Researcher: The surface this nanobody covers is a patch of loops and neighbouring helices on the lichenan-specific phosphotransferase enzyme IIB component from Bacillota.

The target sequence is: MIKIMLACSAGMSTSLLVTKMQEAAKEKGVECEIWAISEVNLQSEIEKCDVLLLGPQVRYILSKAKDLAAPHGIPVEVINMMDYGRCNGKAVLERALELKK

The starting nanobody is: QVQLQESGGGLVQAGGSLRLSCAASGSISSIFAMGWYRQAPGKQRELVAHSFLGGLTEYADSVKGRFTISRDNAKNTVYLQMNSLKPEDTAVYYCNALIEDADGDQGQYWGQGTQVTVSS

Folding the sequences together gives this model.
Amino acid sequence: MIKIMLACSAGMSTSLLVTKMQEAAKEKGVECEIWAISEVNLQSEIEKCDVLLLGPQVRYILSKAKDLAAPHGIPVEVINMMDYGRCNGKAVLERALELKK
Amino acid sequence: QVQLQESGGGLVQAGGSLRLSCAASGSISSIFAMGWYRQAPGKQRELVAHSFLGGLTEYADSVKGRFTISRDNAKNTVYLQMNSLKPEDTAVYYCNALIEDADGDQGQYWGQGTQVTVSS
């Protein structure tokens, strides 16, 4: 089971993009856990995931996020703006799975 | 250059309504998302609402049912209709947009902010 965490500007319990990614995972038959956090909780939450995706609005934390993730071997990437703007959960999920190999 | 200009803030009594506007101007090819964020004194900036491509929207839990985001794509403008305002809605409201400019460069832009004050 792959654990995919998104860091966003707000600590919403469920984001639309996360919902779309969960739907894509079900269609693809992939066992994964997908959730979002507020970027302010990144340090306390980082160890809970296998892959970290950053919303485009929080790109400014990319360097810090990579520093926090490096001791745990967690890949970090900013979500593509077109995929984000389309809420393309399938494309975002597929990229996260590629990062984990 | 791309610029975002907010308007519509002000002082209103609790239970009242305000409508914020944010117009994007400049050399714009497309707008991937527009949204509103707010920051109260001593607090972190938080998401209020996003408007995505294809008419998709999302709201912070604290504003669901009271606030409505909408877009006028012909004017590159996003609106936030704020109803049933509460004192805890008091904040500076910032417009945010994810934009591809005419040269094909993709970027994030912020407005300067507009103050909303809700008195009891």

How should I read what follows?

Modeller: Every structure and every effect on binding is a computed estimate, plausible perhaps, but not measured. Numbering is sequential along each chain and follows no antibody scheme. Each round mutates the running best and is compared with it.

Researcher: What does S30T, in CDR1, do?

Modeller: It is predicted to be advantageous. Threonine keeps the hydroxyl and adds a methyl group, but neither residue makes a lasting contact with the target, so the contacts do not explain the gain. S30T is carried forward.

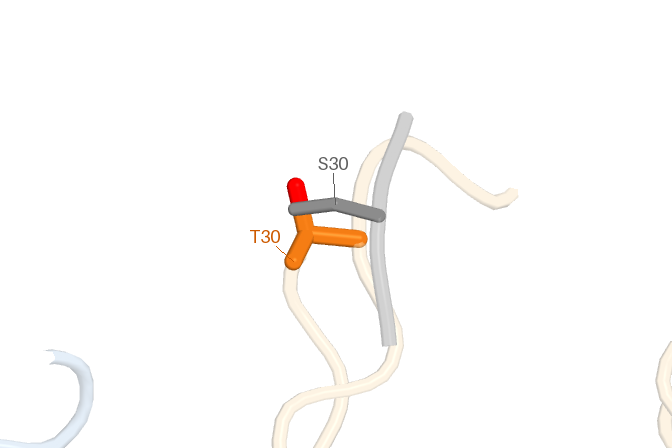
S30T has no target residue near enough to draw; close-ups show the old side chain in gray, the new one in orange and target residues in blue. Dashes in these pictures mark polar contacts in a single prediction; the text follows the consensus of the predictions, so the two can differ.

Researcher: What about L98R in CDR3?

Modeller: Predicted affinity falls sharply. The binder's L98 sits against target P56, Q57, M81 and Y84, a largely nonpolar cluster. With arginine, the nanobody cannot be placed reliably on the target. A long, charged side chain presumably fits badly where it would be shielded from water. Leucine stays.

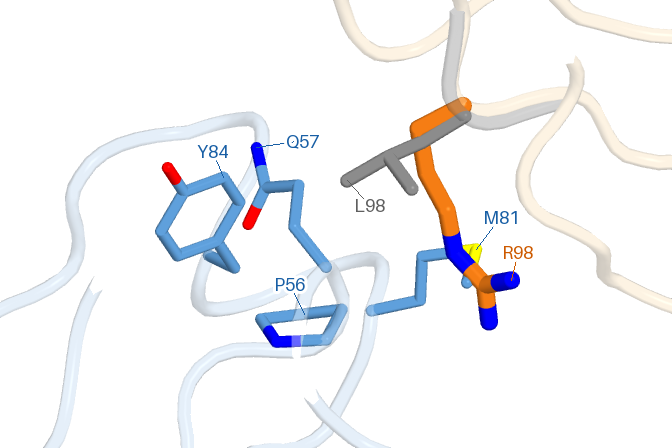
L98R, laid onto the earlier design's pose, with target P56, Q57, M81 and Y84.

Researcher: And Q108N, further along CDR3?

Modeller: The predicted effect is strongly positive. Although one carbon shorter, asparagine still rests on target Q57 and hydrogen-bonds to its backbone. The differences lie elsewhere: binder Y37 shifts its packing from target S9 to A10, and binder R45 gains a hydrogen bond to the S9 backbone. Meanwhile, binder L47 and H50 lose hydrogen bonds to target A10 and Q57, respectively. The benefit may come from this reseating of the nanobody. N108 joins the running best.

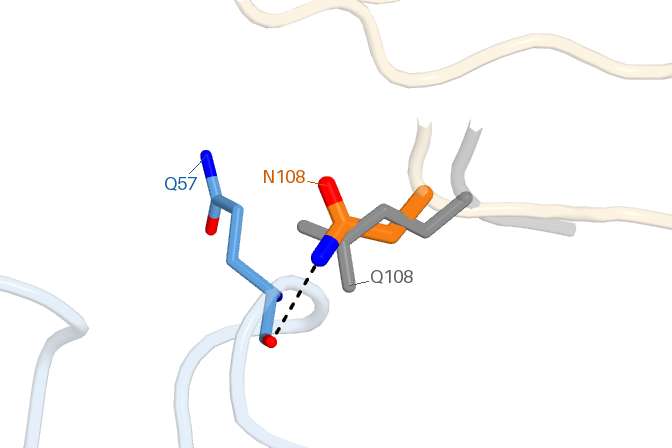
Q108N beside target Q57.

Researcher: How does L53G in CDR2 fare?

Modeller: It is computed to be unfavorable. The backbone hydrogen bond with target G85 survives, but glycine has no side chain to replace leucine's packing against target G85 and R86. Framework contacts around target S9, A10 and V40 also rearrange, so the lost packing is a likely cause but perhaps not the only one. L53 is kept.

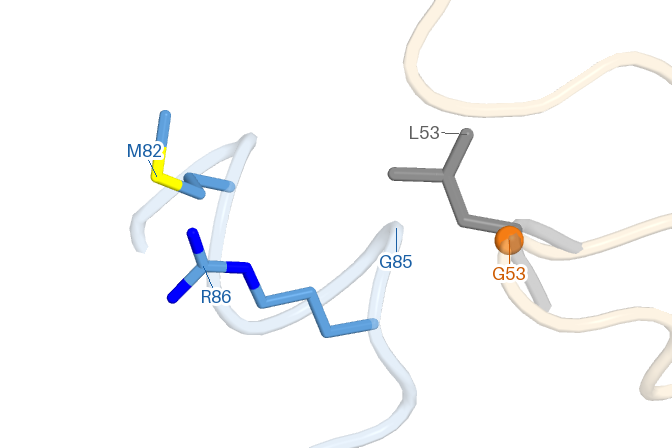
L53G with target M82, G85 and R86.

Researcher: What happens with L56D in the same loop?

Modeller: It is predicted to impair binding. Leucine lies against target C87. Aspartate leaves that contact, touches target L16 and forms a salt bridge with target K20, while the framework picks up packing on target S9 and V40. The salt bridge may not repay the cost of stripping water from a carboxylate and giving up a nonpolar contact. The mutation is dropped.

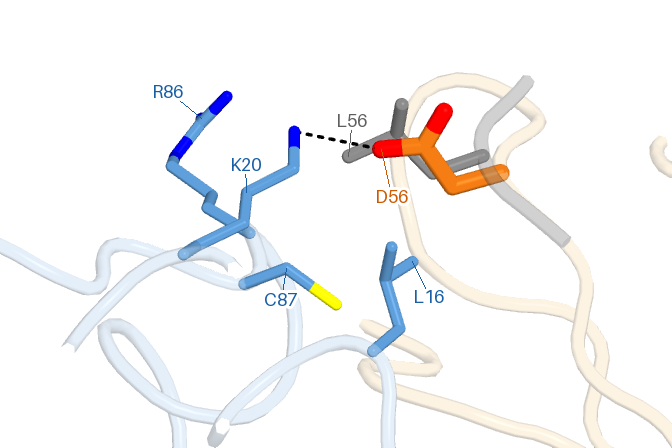
L56D with target L16, K20, R86 and C87.

Researcher: And F32Y in CDR1?

Modeller: It is predicted to be tolerated, with no clear gain. Either ring lies on target M81 and M82, whose flexible, sulfur-containing side chains suit aromatic partners. The added hydroxyl finds no new partner, and the running best keeps F32.

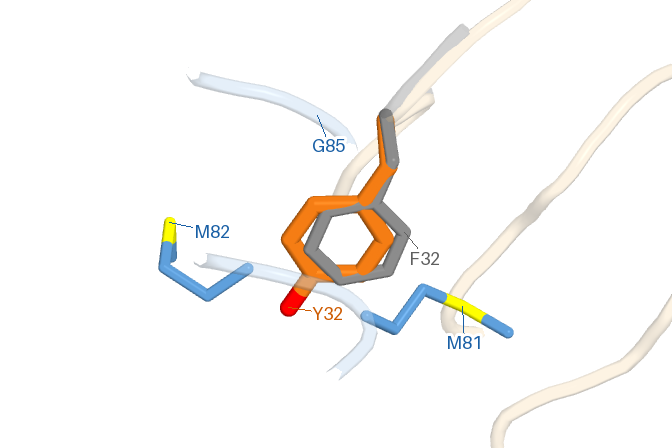
F32Y with target M81, M82 and G85.

Researcher: What does L98N do in CDR3?

Modeller: It is predicted to be severely damaging. Leucine's packing on target P56, Q57, M81 and Y84 gives way to a complex too uncertain to interpret. Asparagine is neutral and close to leucine in size, so taken with arginine, it suggests that this site disfavors polarity, beyond any problem of bulk or charge. L98 remains.

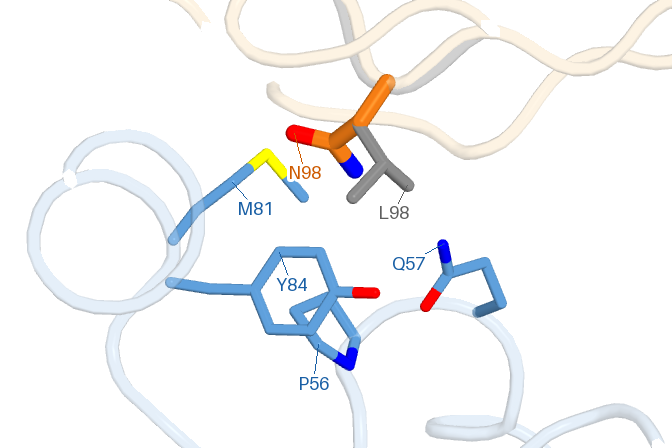
L98N, overlaid on the earlier design's pose, with target P56, Q57, M81 and Y84.

Researcher: The next round combines H50L and G54S in CDR2 with N108Q in CDR3. What is the result?

Modeller: Predicted affinity rises. Where the binder's G54 has no steady partner, serine makes a backbone-to-backbone hydrogen bond with target G85 and leans on target R86. Binder L50, like the histidine, only grazes target Q57 and Y84, and the restored Q108 holds Q57 as asparagine does.

The framework also shifts. Binder Y37 returns from target A10 to S9, binder Q44 meets target V40, and binder L47 regains its backbone bond with A10, while binder R45 loses its bond to S9. The serine's contacts are a plausible source of the gain, but this round alone cannot divide the credit. All three mutations are carried forward.

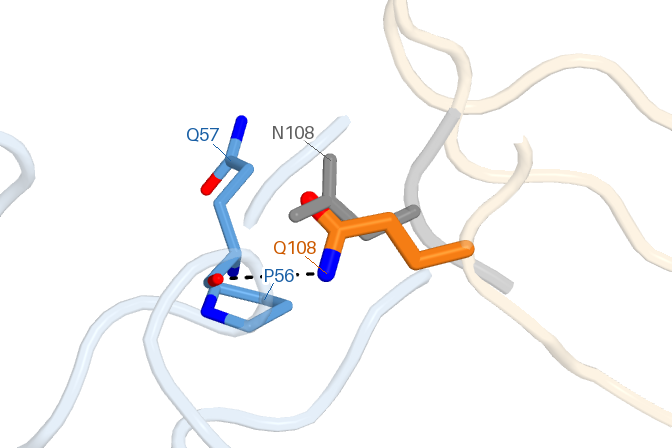
N108Q beside target Q57.

Researcher: What about F32I, Y59I and L98Q together, one in each CDR?

Modeller: The predicted effect is strongly negative. In the running best, F32 covers target M81 and M82, Y59 brushes target M12, and L98 occupies its nonpolar cluster. The variant has no dependable placement to compare with these. Another polar residue at binder position 98 fits the earlier pattern, though either isoleucine could contribute. None is retained.

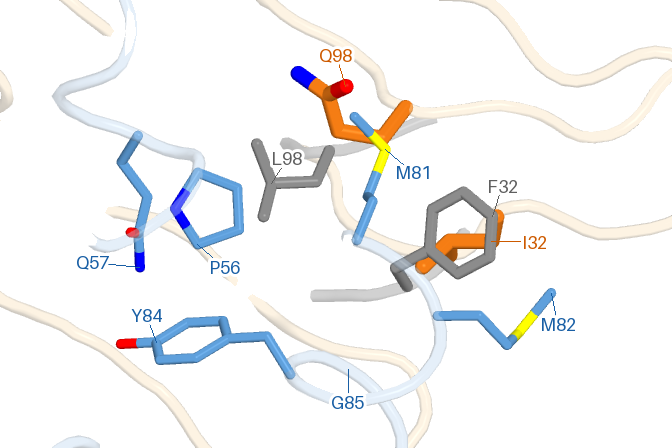
L98Q and F32I with target P56, Q57, M81, M82, Y84 and G85.

Researcher: How does L53F in CDR2 compare?

Modeller: Predicted affinity falls. Phenylalanine keeps the backbone bond and packing with target G85 and also reaches target M82 and R86. The contacts alone do not explain the loss, though the rigid ring may sit less comfortably than leucine despite touching more of the target. L53 stays.

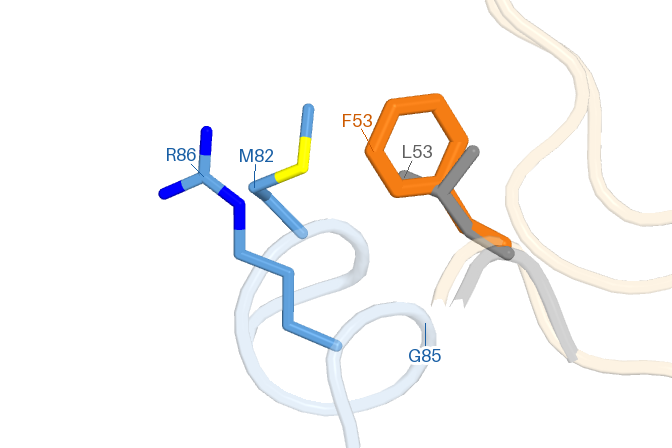
L53F with target M82, G85 and R86.

Researcher: And F52I, next door?

Modeller: Predicted affinity is about unchanged. Phenylalanine spans target L16, Y84, G85 and C87, whereas the smaller isoleucine keeps only G85 and C87. Binder Q44 and E58 also lose their packing on target V40 and M12, respectively. Nonpolar cover over G85 and C87 may be enough here, but the running best retains F52.

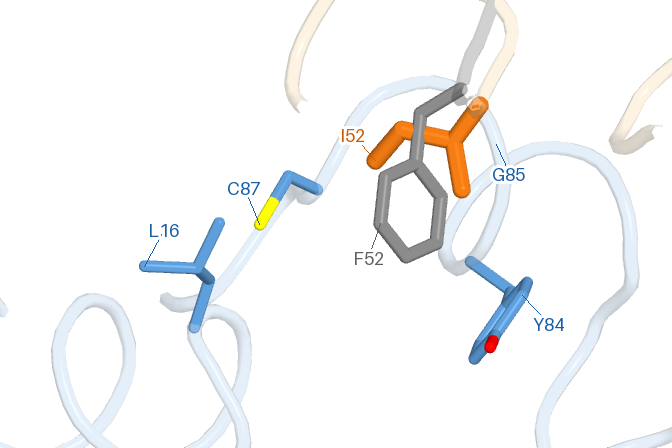
F52I with target L16, Y84, G85 and C87.

Researcher: What does S54G, a return to the starting residue, do?

Modeller: It is computed to be highly unfavorable. Glycine loses the backbone bond to target G85, which it now hardly reaches, and the contact with target R86. Binder L53 picks up R86, but binder E58 loses its hold on target S15 and L16. This isolates the serine as important in the current design. Since its hydrogen bond uses the backbone, it may work by steadying a loop that glycine leaves too flexible. S54 is kept.

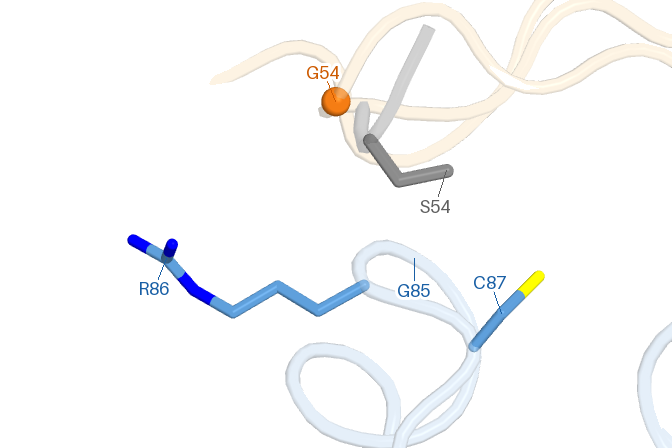
S54G with target G85, R86 and C87.

Researcher: What is the outcome for L53T?

Modeller: It is predicted to impair binding greatly. Leucine both packs against and hydrogen-bonds to target G85, whereas the threonine variant yields no trustworthy bound arrangement. Threonine is polar and branches close to the backbone, which could disturb the loop. Alongside glycine and phenylalanine, it suggests a preference for leucine's particular size and shape, and L53 remains.

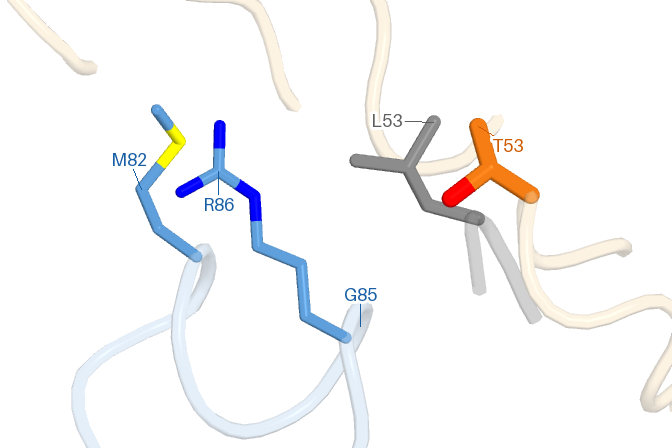
L53T with target M82, G85 and R86.

Researcher: How about S54D and Y59T in CDR2, together with Q108R in CDR3?

Modeller: Predicted affinity falls steeply. Binder D54 lacks serine's bond to target G85 and only skims target R86. Binder T59, like the tyrosine, scarcely meets target M12. Binder R108 preserves the contacts with target Q57 and adds target Y60, while binder D61 loses a hydrogen bond to target S13. Given S54G, losing the serine is a reasonable suspect, but the effects are not separated. The set is discarded.

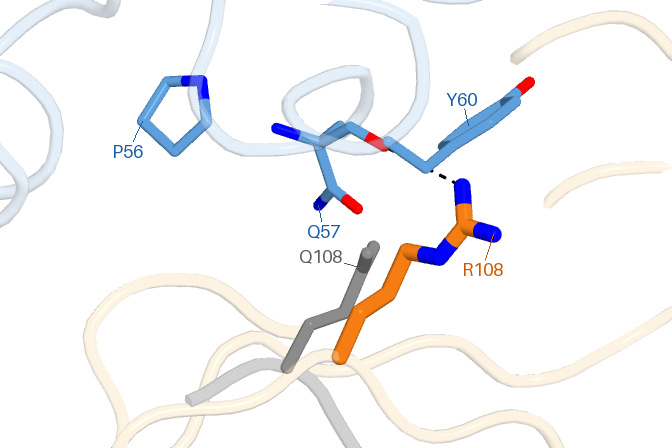
Q108R with target P56, Q57 and Y60.

Researcher: What does Q106E do in CDR3?

Modeller: It is predicted to be very damaging. Both residues lie against target M81, so no lost contact accounts for it. Glutamate has nearly the shape of glutamine, which suggests that the cost comes from putting a negative charge beside a nonpolar methionine. Q106 stays.

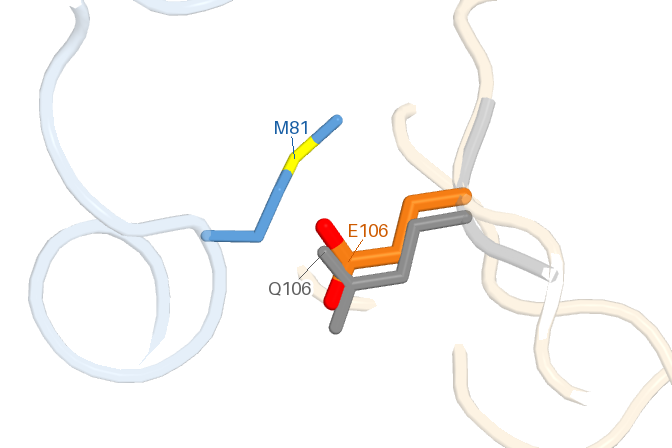
Q106E beside target M81.

Researcher: And the adjacent G107A?

Modeller: The predicted effect is negative. Glycine and alanine both make only glancing contact with target M81, leaving the result unexplained at the interface. CDR3 may need a backbone shape that glycine adopts more easily. The running best keeps G107.

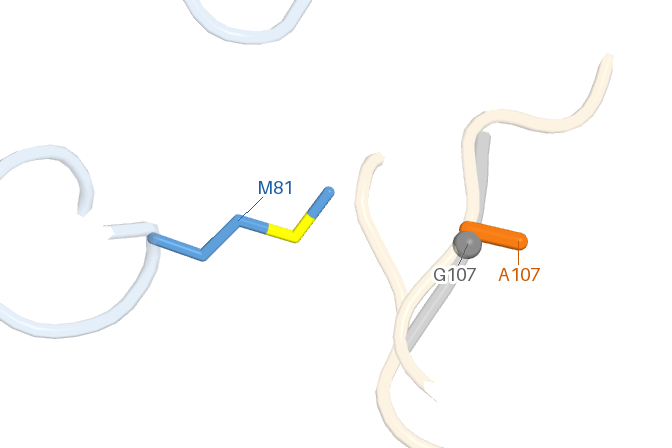
G107A beside target M81.

Researcher: How does E58D in CDR2 fare?

Modeller: It is computed to be roughly neutral. Glutamate lies along target M12, S15 and L16 and hydrogen-bonds to the L16 backbone. The shorter aspartate keeps the charge but retains only the packing on L16, so the extra reach seems to add little. E58 is left in place.

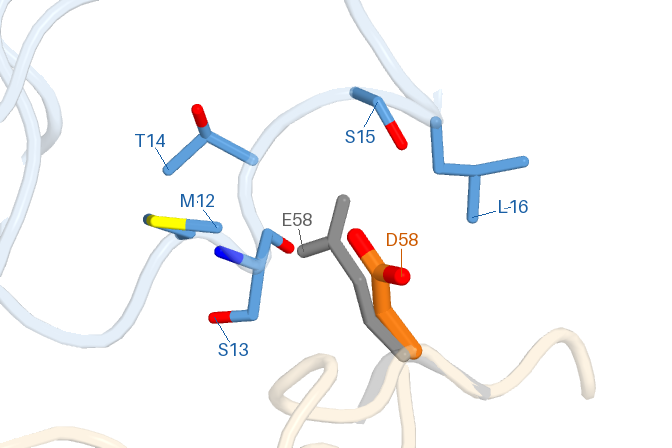
E58D with target M12, S13, T14, S15 and L16.

Researcher: Which design is best overall?

Modeller: The one from the eighth round. It differs from the start by S30T, H50L and G54S, since position 108 returns to glutamine. Its predicted binding is far better than the starting design's, and its interface is modelled with confidence.

Its sequence is: QVQLQESGGGLVQAGGSLRLSCAASGSISTIFAMGWYRQAPGKQRELVALSFLSGLTEYADSVKGRFTISRDNAKNTVYLQMNSLKPEDTAVYYCNALIEDADGDQGQYWGQGTQVTVSS

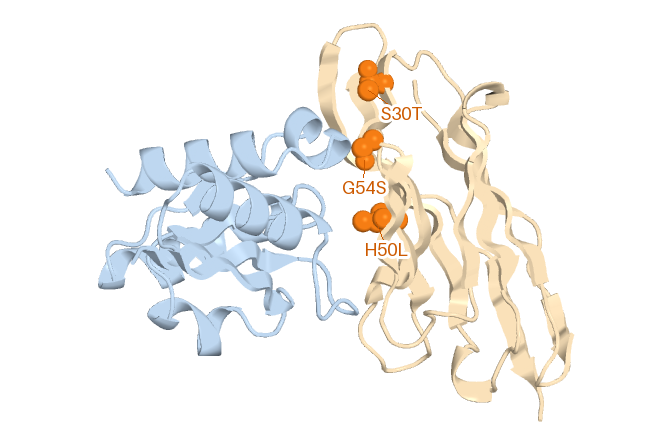
The whole final complex, with the target in pale blue, the binder in pale orange and side chains that differ from the start as orange spheres.

Researcher: So what does this target want from a binder?

Modeller: In CDR3, the predictions favor leucine at 98 against target P56, Q57, M81 and Y84, neutral glutamine at 106 on target M81, and glycine at 107. At 108, either amide side chain reaches the target's Q57 backbone, with asparagine strongly favored in the one direct comparison.

In CDR2, they favor leucine at 53 and serine at 54, both bonded through the backbone to target G85, and leucine at 56 on target L16 and C87. There is more latitude elsewhere in the binder: phenylalanine or tyrosine at 32, phenylalanine or isoleucine at 52, and either acid at 58. Threonine at 30 is favored without an evident contact. Framework residues Y37, Q44, L47 and D61 complete the interface, though no mutation tests them.

The predictions argue against polar residues at binder position 98, negative charge at 56 or 106, glycine at 54, and shrinking, enlarging or adding polarity to the side chain at 53. They also caution against choosing a mutation just because it adds a contact or a salt bridge.